The starting design is a nanobody that lies against helices of a cytochrome c domain-containing protein from Alphaproteobacteria, using all three CDR loops and part of its framework.

Target: MFLSIIILPQVIKADDLFDLGKKIFLEKGNCTTCHTLNDANSYGNVGPNLDEIKPDIARILLAVTNGIGVMPSYEGELSKSEIIAVATYVAQITN

Starting nanobody: EVQLVESGGGLVQAGGSLRLSCVASGIIDDDSLLAWYRQPPGNERDWVATIWEEYPNYADSVKGRFTVSRDNAKNTLYLQMNSLEPEDTATYYCWDYDDQIWGQGTLVTVSS

A model of the two together, with the target as the first chain:
């Protein structure tokens, strides 16, 4: 009989929000297909180069939440906490 | 709808401390994402700090010197600024993500 080890999620700290944001950028958000961001090894060129424009967190939150131009809205696909996490990651690494 | 009013700005000497307040006319809770920004004279508005749940986050330029906090019972966001430098001179704004609104700003001047 196999003993299943249940690893409960740790209390999320400030570093954990950053790490969650990076994971969302790479995976669930699929942001790498469109954006350049060197920390994420992302070289997409459909959208703006995030290292160059250095968007503030308000701009990131609004763009991810509402969409802008060819960038779709992620409301309903990402939770509020996931949107906040990815915006925090991008803002922190570029500012 | 919701309005934000900053206060606590003023003239302070370098090395000093100052505490800013931002009072919201609406309800603030742990799920509110609130931020501080600043606009130095003749420059663009820069992000300073964000708080959501128990997670503060800071721009590198202020990390270790500034502390963001909130009191939900008073619908108030705070920014404690320590070890102030002349480069911290700016108009400070609060921002509410959920309502997508800005406050009117409070001026902080740090003299040497």
């Amino acid at each position: 009989m196999f003993l299943s080890i249940i690893i409960l999620p740790q209390v999320i700290k400030a570093d954990d929000l950053f790490d969650l944001g990076k994971k969302i950028f790479l995976e669930k958000g699929n942001c790498t297909t469109c954006h350049t961001l060197n920390d994420a090894n992302s070289y997409g060129n459909v959208g703006p180069n995030l290292d160059e424009i250095k968007p503030d967190i308000a701009r990131i939150l609004l763009a991810v939440t509402n969409g802008i131009g060819v960038m779709p809205s992620y409301e309903g696909e990402l939770s509020k906490s996931e949107i906040i996490a990815v915006a925090t990651y991008v803002a922190q690494i570029t500012n | 709808e919701v309005q934000l009013v900053e206060s606590g700005g003023g003239l302070v000497q370098a090395g000093g401390s100052l505490r800013l307040s931002c009072v919201a006319s609406g309800i603030i809770d742990d799920d509110s994402l609130l931020a501080w920004y600043r606009q130095p004279p003749g420059n663009e508005r820069d992000w300073v700090a964000t708080i959501w749940e128990e997670y503060p986050n800071y721009a590198d330029s202020v990390k270790g010197r500034f502390t963001v906090s909130r009191d939900n019972a008073k619908n108030t966001l705070y920014l404690q600024m320590n070890s102030l430098e002349p480069e911290d001179t700016a108009t400070y704004y609060c921002w509410d993500y959920d309502d997508q609104i800005w406050g009117q700003g409070t001026l902080v001047t740090v003299s040497s």

All structures and effects here come from computed predictions of the interface, not from measurements. Numbering runs sequentially along each chain rather than by an antibody scheme.

The binder's Leu33, Trp47, Trp52, Trp95 and Tyr97 cover a hydrophobic target surface that includes Leu17, Ile57, Leu61 and Ile84. Around it, binder Asp31 and Asp98 form salt bridges with target Lys80, and binder Tyr37 hydrogen-bonds to target Asp56.

Problem: What does S32T/L33F do in CDR1?

Solution: It is expected to make little difference, so the start remains the running best. Phe33 keeps leucine's contacts with target Leu61 and Ile84 and adds Ile57, without evident gain. Neither serine nor threonine at 32 steadily touches the target.

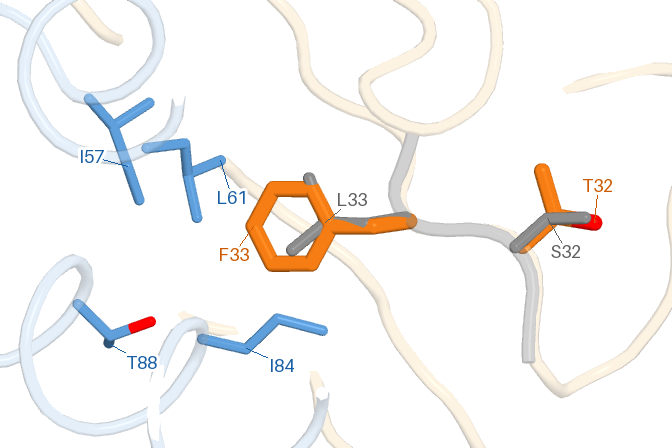
S32T/L33F is shown with target Ile57, Leu61, Ile84 and Thr88, with old side chains gray, new ones orange and the target's blue. Dashes in these pictures mark polar contacts in a single prediction; some don't hold up in repeat predictions, and the text doesn't count them.

Problem: How does D31Y/T50S, spanning CDR1 and CDR2, fare?

Solution: This pair is expected to hurt badly, and the nanobody cannot be placed reliably. Tyrosine cannot replace Asp31's salt bridge to target Lys80, and serine lacks the methyl group of Thr50, which lay against target Ile57. Either loss could matter.

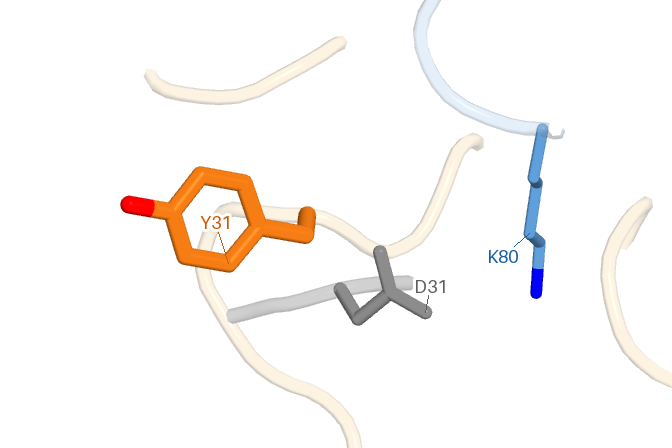
D31Y is shown beside target Lys80.

Problem: What if CDR2 takes two arginines, E54R/N57R?

Solution: The change is expected to help, and becomes the running best. Glu54 only grazed target Val11 and Ile12, and Arg54 has no steady partner. Arg57 stays against target Thr88 but lacks asparagine's hydrogen bond to Gln92. Elsewhere, binder Tyr97 reaches target Ile84 and binder Gln100 hydrogen-bonds to target Asn66, so the benefit may be partly indirect.

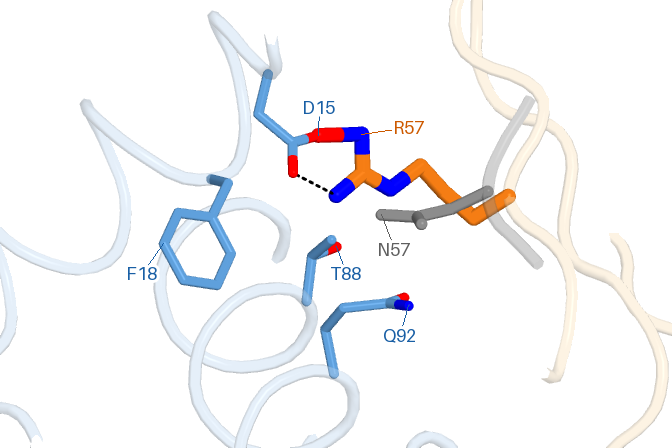
N57R appears with target Asp15, Phe18, Thr88 and Gln92.

Problem: What follows from R57N/Y97L, a CDR2 reversion plus a CDR3 mutation?

Solution: It is expected to hurt severely, leaving the binding geometry uncertain. Tyr97 touched target Leu61, Lys80 and Ile84 and hydrogen-bonded to Thr65, a bond leucine's side chain cannot make. Binder Arg57 goes too, so the blame cannot be divided.

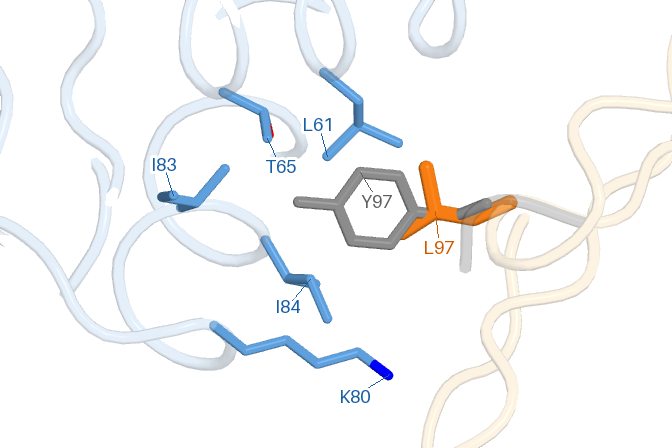
Y97L is drawn with target Leu61, Thr65, Lys80 and Ile84.

Problem: How does CDR2 respond to W52A/R54Q?

Solution: These mutations are expected to hurt greatly, and no dependable complex emerges. Trp52 spanned target Leu17, Ser81 and Ile84, far more than alanine can cover. Since Arg54 had no steady contact, the missing ring is the likelier cause.

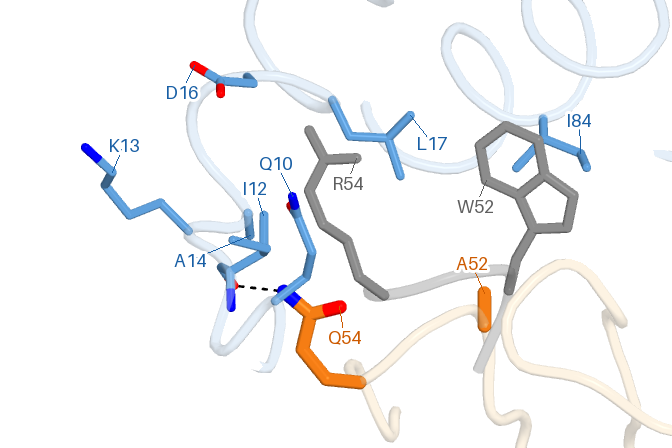
W52A/R54Q is shown with target residues including Asp16, Leu17 and Ile84.

Problem: What about L33F/Q100E, in CDR1 and CDR3?

Solution: Together they are expected to help, and both join the running best. Phe33 again adds target Ile57 to Leu61 and Ile84, plausibly filling that hydrophobic patch better. Glu100, like glutamine, rests against target Leu62 and hydrogen-bonds to Asn66.

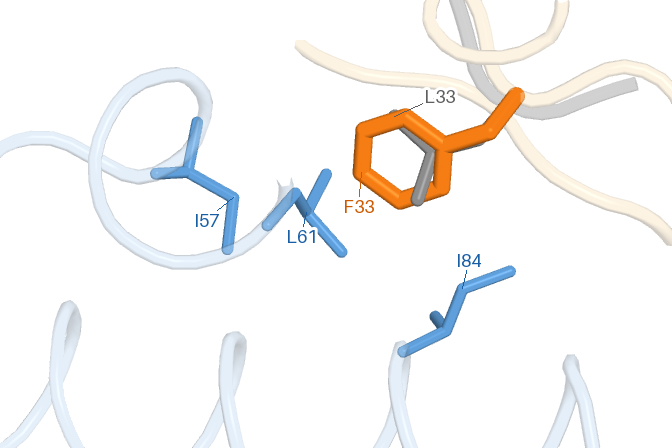
L33F appears among target Ile57, Leu61 and Ile84.

Problem: What does the CDR3 reversion E100Q do alone?

Solution: It is expected to be about neutral, and Glu100 stays. Both residues meet target Leu62 and Asn66 alike, so the charge seems dispensable. That points to Phe33 for the preceding gain, though the contacts do not explain why S32T/L33F brought none earlier.

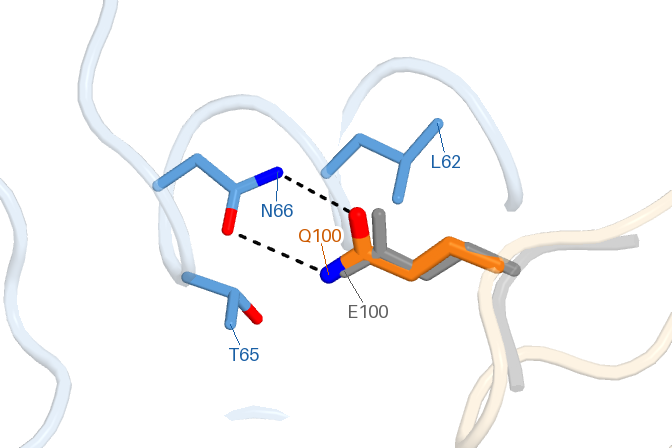
E100Q is drawn with target Leu62, Thr65 and Asn66.

Problem: And R57N alone, in CDR2?

Solution: This reversion is expected to hurt sharply. In the running best, Arg57 both touches target Thr88 and hydrogen-bonds to Gln92, whereas asparagine keeps only the bond. Binder Thr50 gains target Ile57, but binder Trp95 loses target Leu62 and binder Glu100 loses its bond to target Asn66. The shorter side chain may change how the whole nanobody sits.

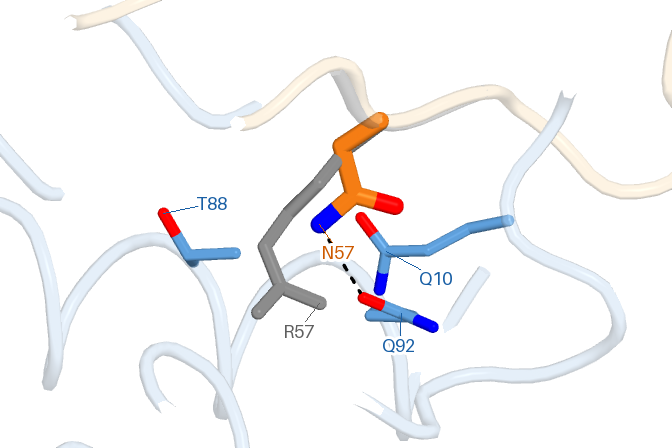
R57N is shown with target Gln10, Thr88 and Gln92, the old binder laid onto the new pose.

Problem: What happens with F33Q in CDR1?

Solution: It is expected to hurt badly, with no trustworthy placement. A polar amide replaces the ring that met target Ile57, Leu61 and Ile84, and probably suits them poorly because their side chains offer no hydrogen bonds.

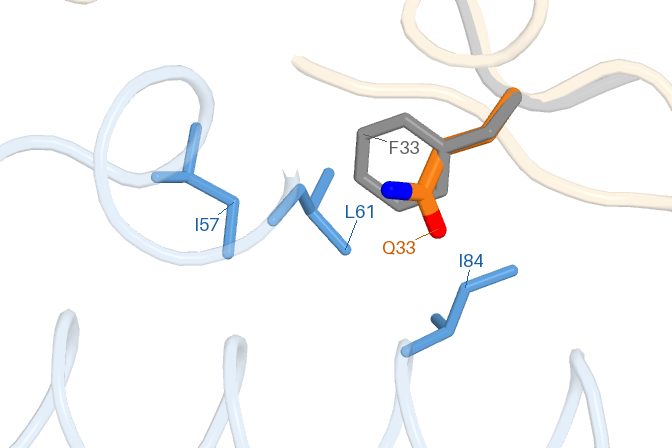
F33Q is laid onto the earlier design's pose beside target Ile57, Leu61 and Ile84.

Problem: How does E100W fare in CDR3?

Solution: Tryptophan is expected to hurt greatly. It contacts target Leu61, Leu62 and Thr65 but gives up the hydrogen bond to Asn66. Although binder Tyr55 gains target Lys13, binder Trp47 and Trp95 lose target Ile57 and Leu62 respectively, suggesting that the added bulk disturbs existing packing.

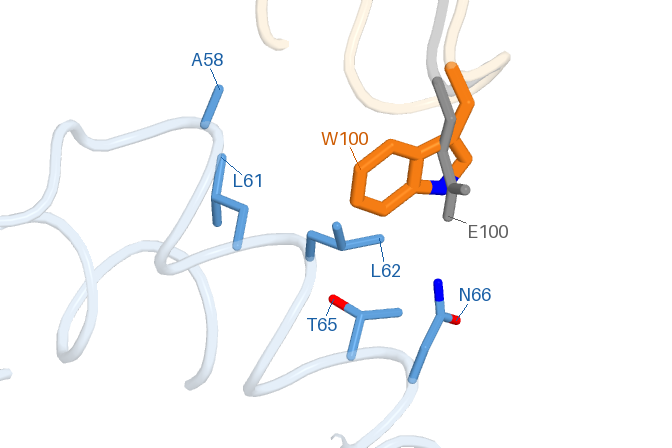
E100W appears with target Ala58, Leu61, Leu62, Thr65 and Asn66.

Problem: What does W52M do in CDR2?

Solution: This mutation is expected to hurt severely, and the complex becomes uncertain. Methionine is hydrophobic but narrow and flexible, so target Leu17, Ser81 and Ile84 seem to need tryptophan's broad, rigid face.

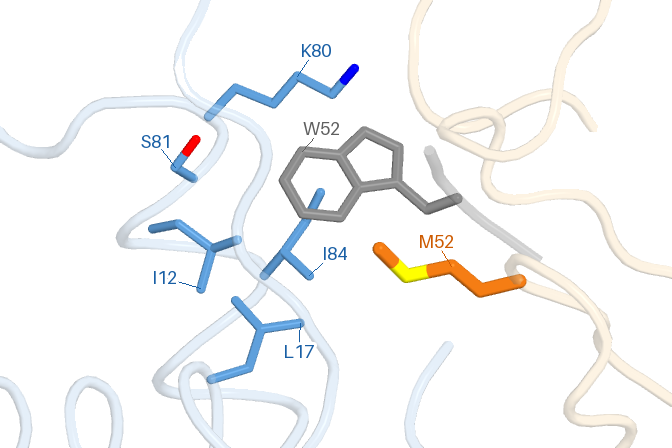
W52M is drawn with target residues including Leu17, Ser81 and Ile84.

Problem: What comes of R57I/Y97L, across CDR2 and CDR3?

Solution: The pair is expected to hurt heavily, with no clear binding arrangement. These aliphatic side chains cannot reproduce Arg57's hydrogen bond to target Gln92 or Tyr97's to target Thr65. Either or both may be responsible.

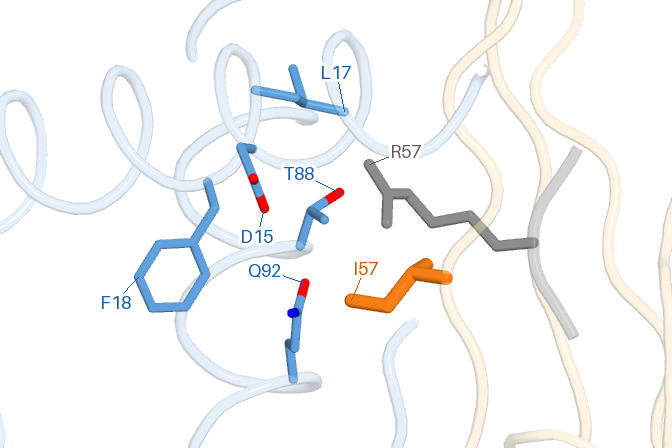
R57I is shown with target Asp15, Leu17, Phe18, Thr88 and Gln92.

Problem: What if CDR2 carries R57F?

Solution: Phenylalanine is expected to hurt. It only brushes target Thr88 and Gln92, where arginine made a firm contact and a hydrogen bond. Size alone apparently cannot replace a flexible chain with a polar tip.

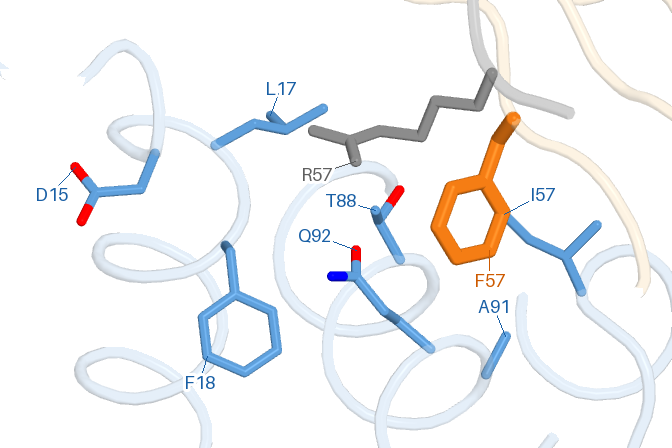
R57F appears with target residues including Asp15, Thr88 and Gln92.

Problem: How does P56I, also in CDR2, fare?

Solution: It is expected to help, and joins the running best. Neither residue steadily touches the target, but the neighbors change: binder Arg54 gains a salt bridge to target Asp16, and binder Tyr55 now touches and hydrogen-bonds to that same aspartate. Binder Asp31 loses some packing against target Lys80. Removing proline's backbone constraint may let the loop settle more favorably.

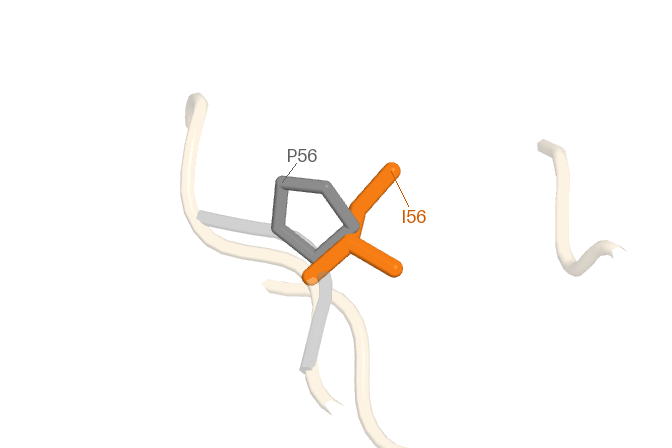
P56I is shown with no target residue close enough to draw.

Problem: What is the effect of F33H/Y55L, in CDR1 and CDR2?

Solution: It is expected to hurt badly, and the nanobody's position becomes unreliable. Histidine brings polarity to the position facing target Ile57, Leu61 and Ile84, while leucine lacks Tyr55's hydroxyl for bonding to target Asp16. Both are plausible causes.

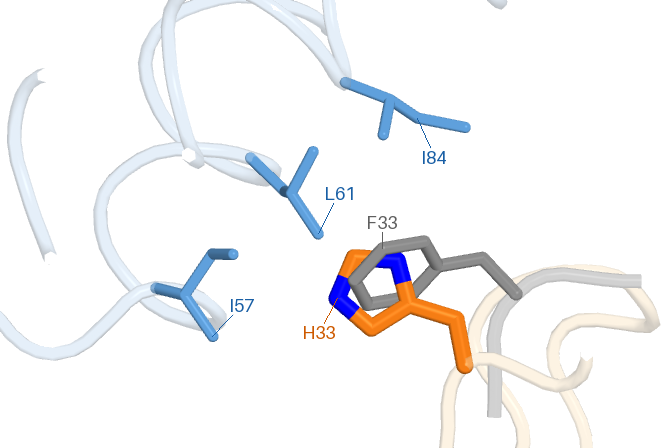
F33H is drawn with target Ile57, Leu61 and Ile84.

Problem: What does Y55R do in CDR2?

Solution: Arginine here is expected to hurt. It keeps contact with target Leu17 and forms a salt bridge to Asp16, but binder Arg54 loses its own. The adjacent arginines may compete for one carboxylate, so the ring is given up merely to move a bridge.

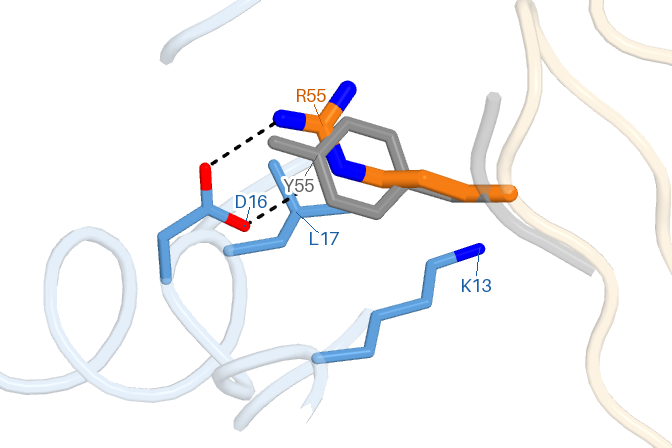
Y55R appears with target Lys13, Asp16 and Leu17.

Problem: How does CDR2 take W52M/Y55V?

Solution: The combination is expected to hurt greatly, yielding no convincing complex. Both rings that lay against target Leu17 disappear, along with Tyr55's bond to target Asp16. W52M alone is already very damaging, so valine's share is unknown.

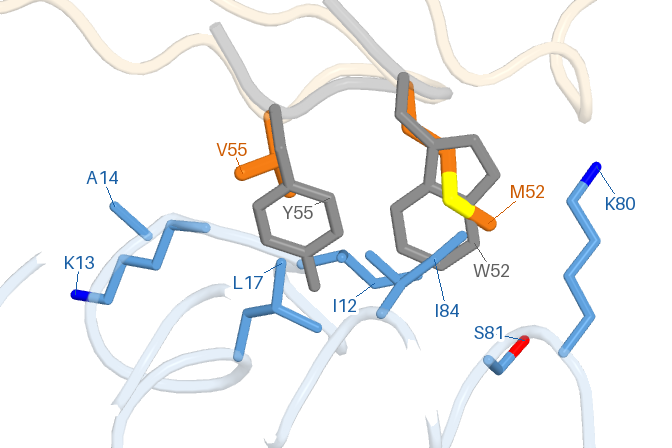
W52M/Y55V is shown with target residues including Leu17, Ser81 and Ile84.

The best design overall carries L33F/E54R/P56I/N57R/Q100E. It is predicted to be far better than the start, with a confidently modelled interface.

Final nanobody: EVQLVESGGGLVQAGGSLRLSCVASGIIDDDSFLAWYRQPPGNERDWVATIWERYIRYADSVKGRFTVSRDNAKNTLYLQMNSLEPEDTATYYCWDYDDEIWGQGTLVTVSS

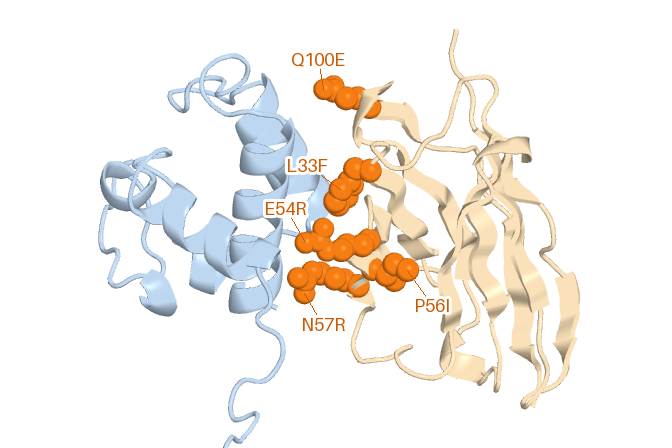
The whole final complex shows the target in pale blue and the binder in pale orange, with side chains that differ from the start as orange spheres.

The predictions favor a binder with a broad hydrophobic center: Phe33 against target Ile57, Leu61 and Ile84, and Trp52 across target Leu17, Ser81 and Ile84. Binder Tyr37, Trp47, Trp95 and Tyr97 extend that surface, and binder Asp31 and Asp98 pair with target Lys80, though none of these is tested alone.

Around the center, they favor well-placed polar groups. In the final model, binder Arg57 reaches target Thr88 and Gln92 and forms a salt bridge with Asp15. Binder Arg54 and Tyr55 engage target Asp16 once isoleucine replaces the neighboring proline. At binder position 100, either glutamate or glutamine serves target Asn66.

The predictions argue against a polar amide at binder position 33, loss of the ring at 52, arginine at 55, asparagine or phenylalanine at 57, and tryptophan's bulk at 100.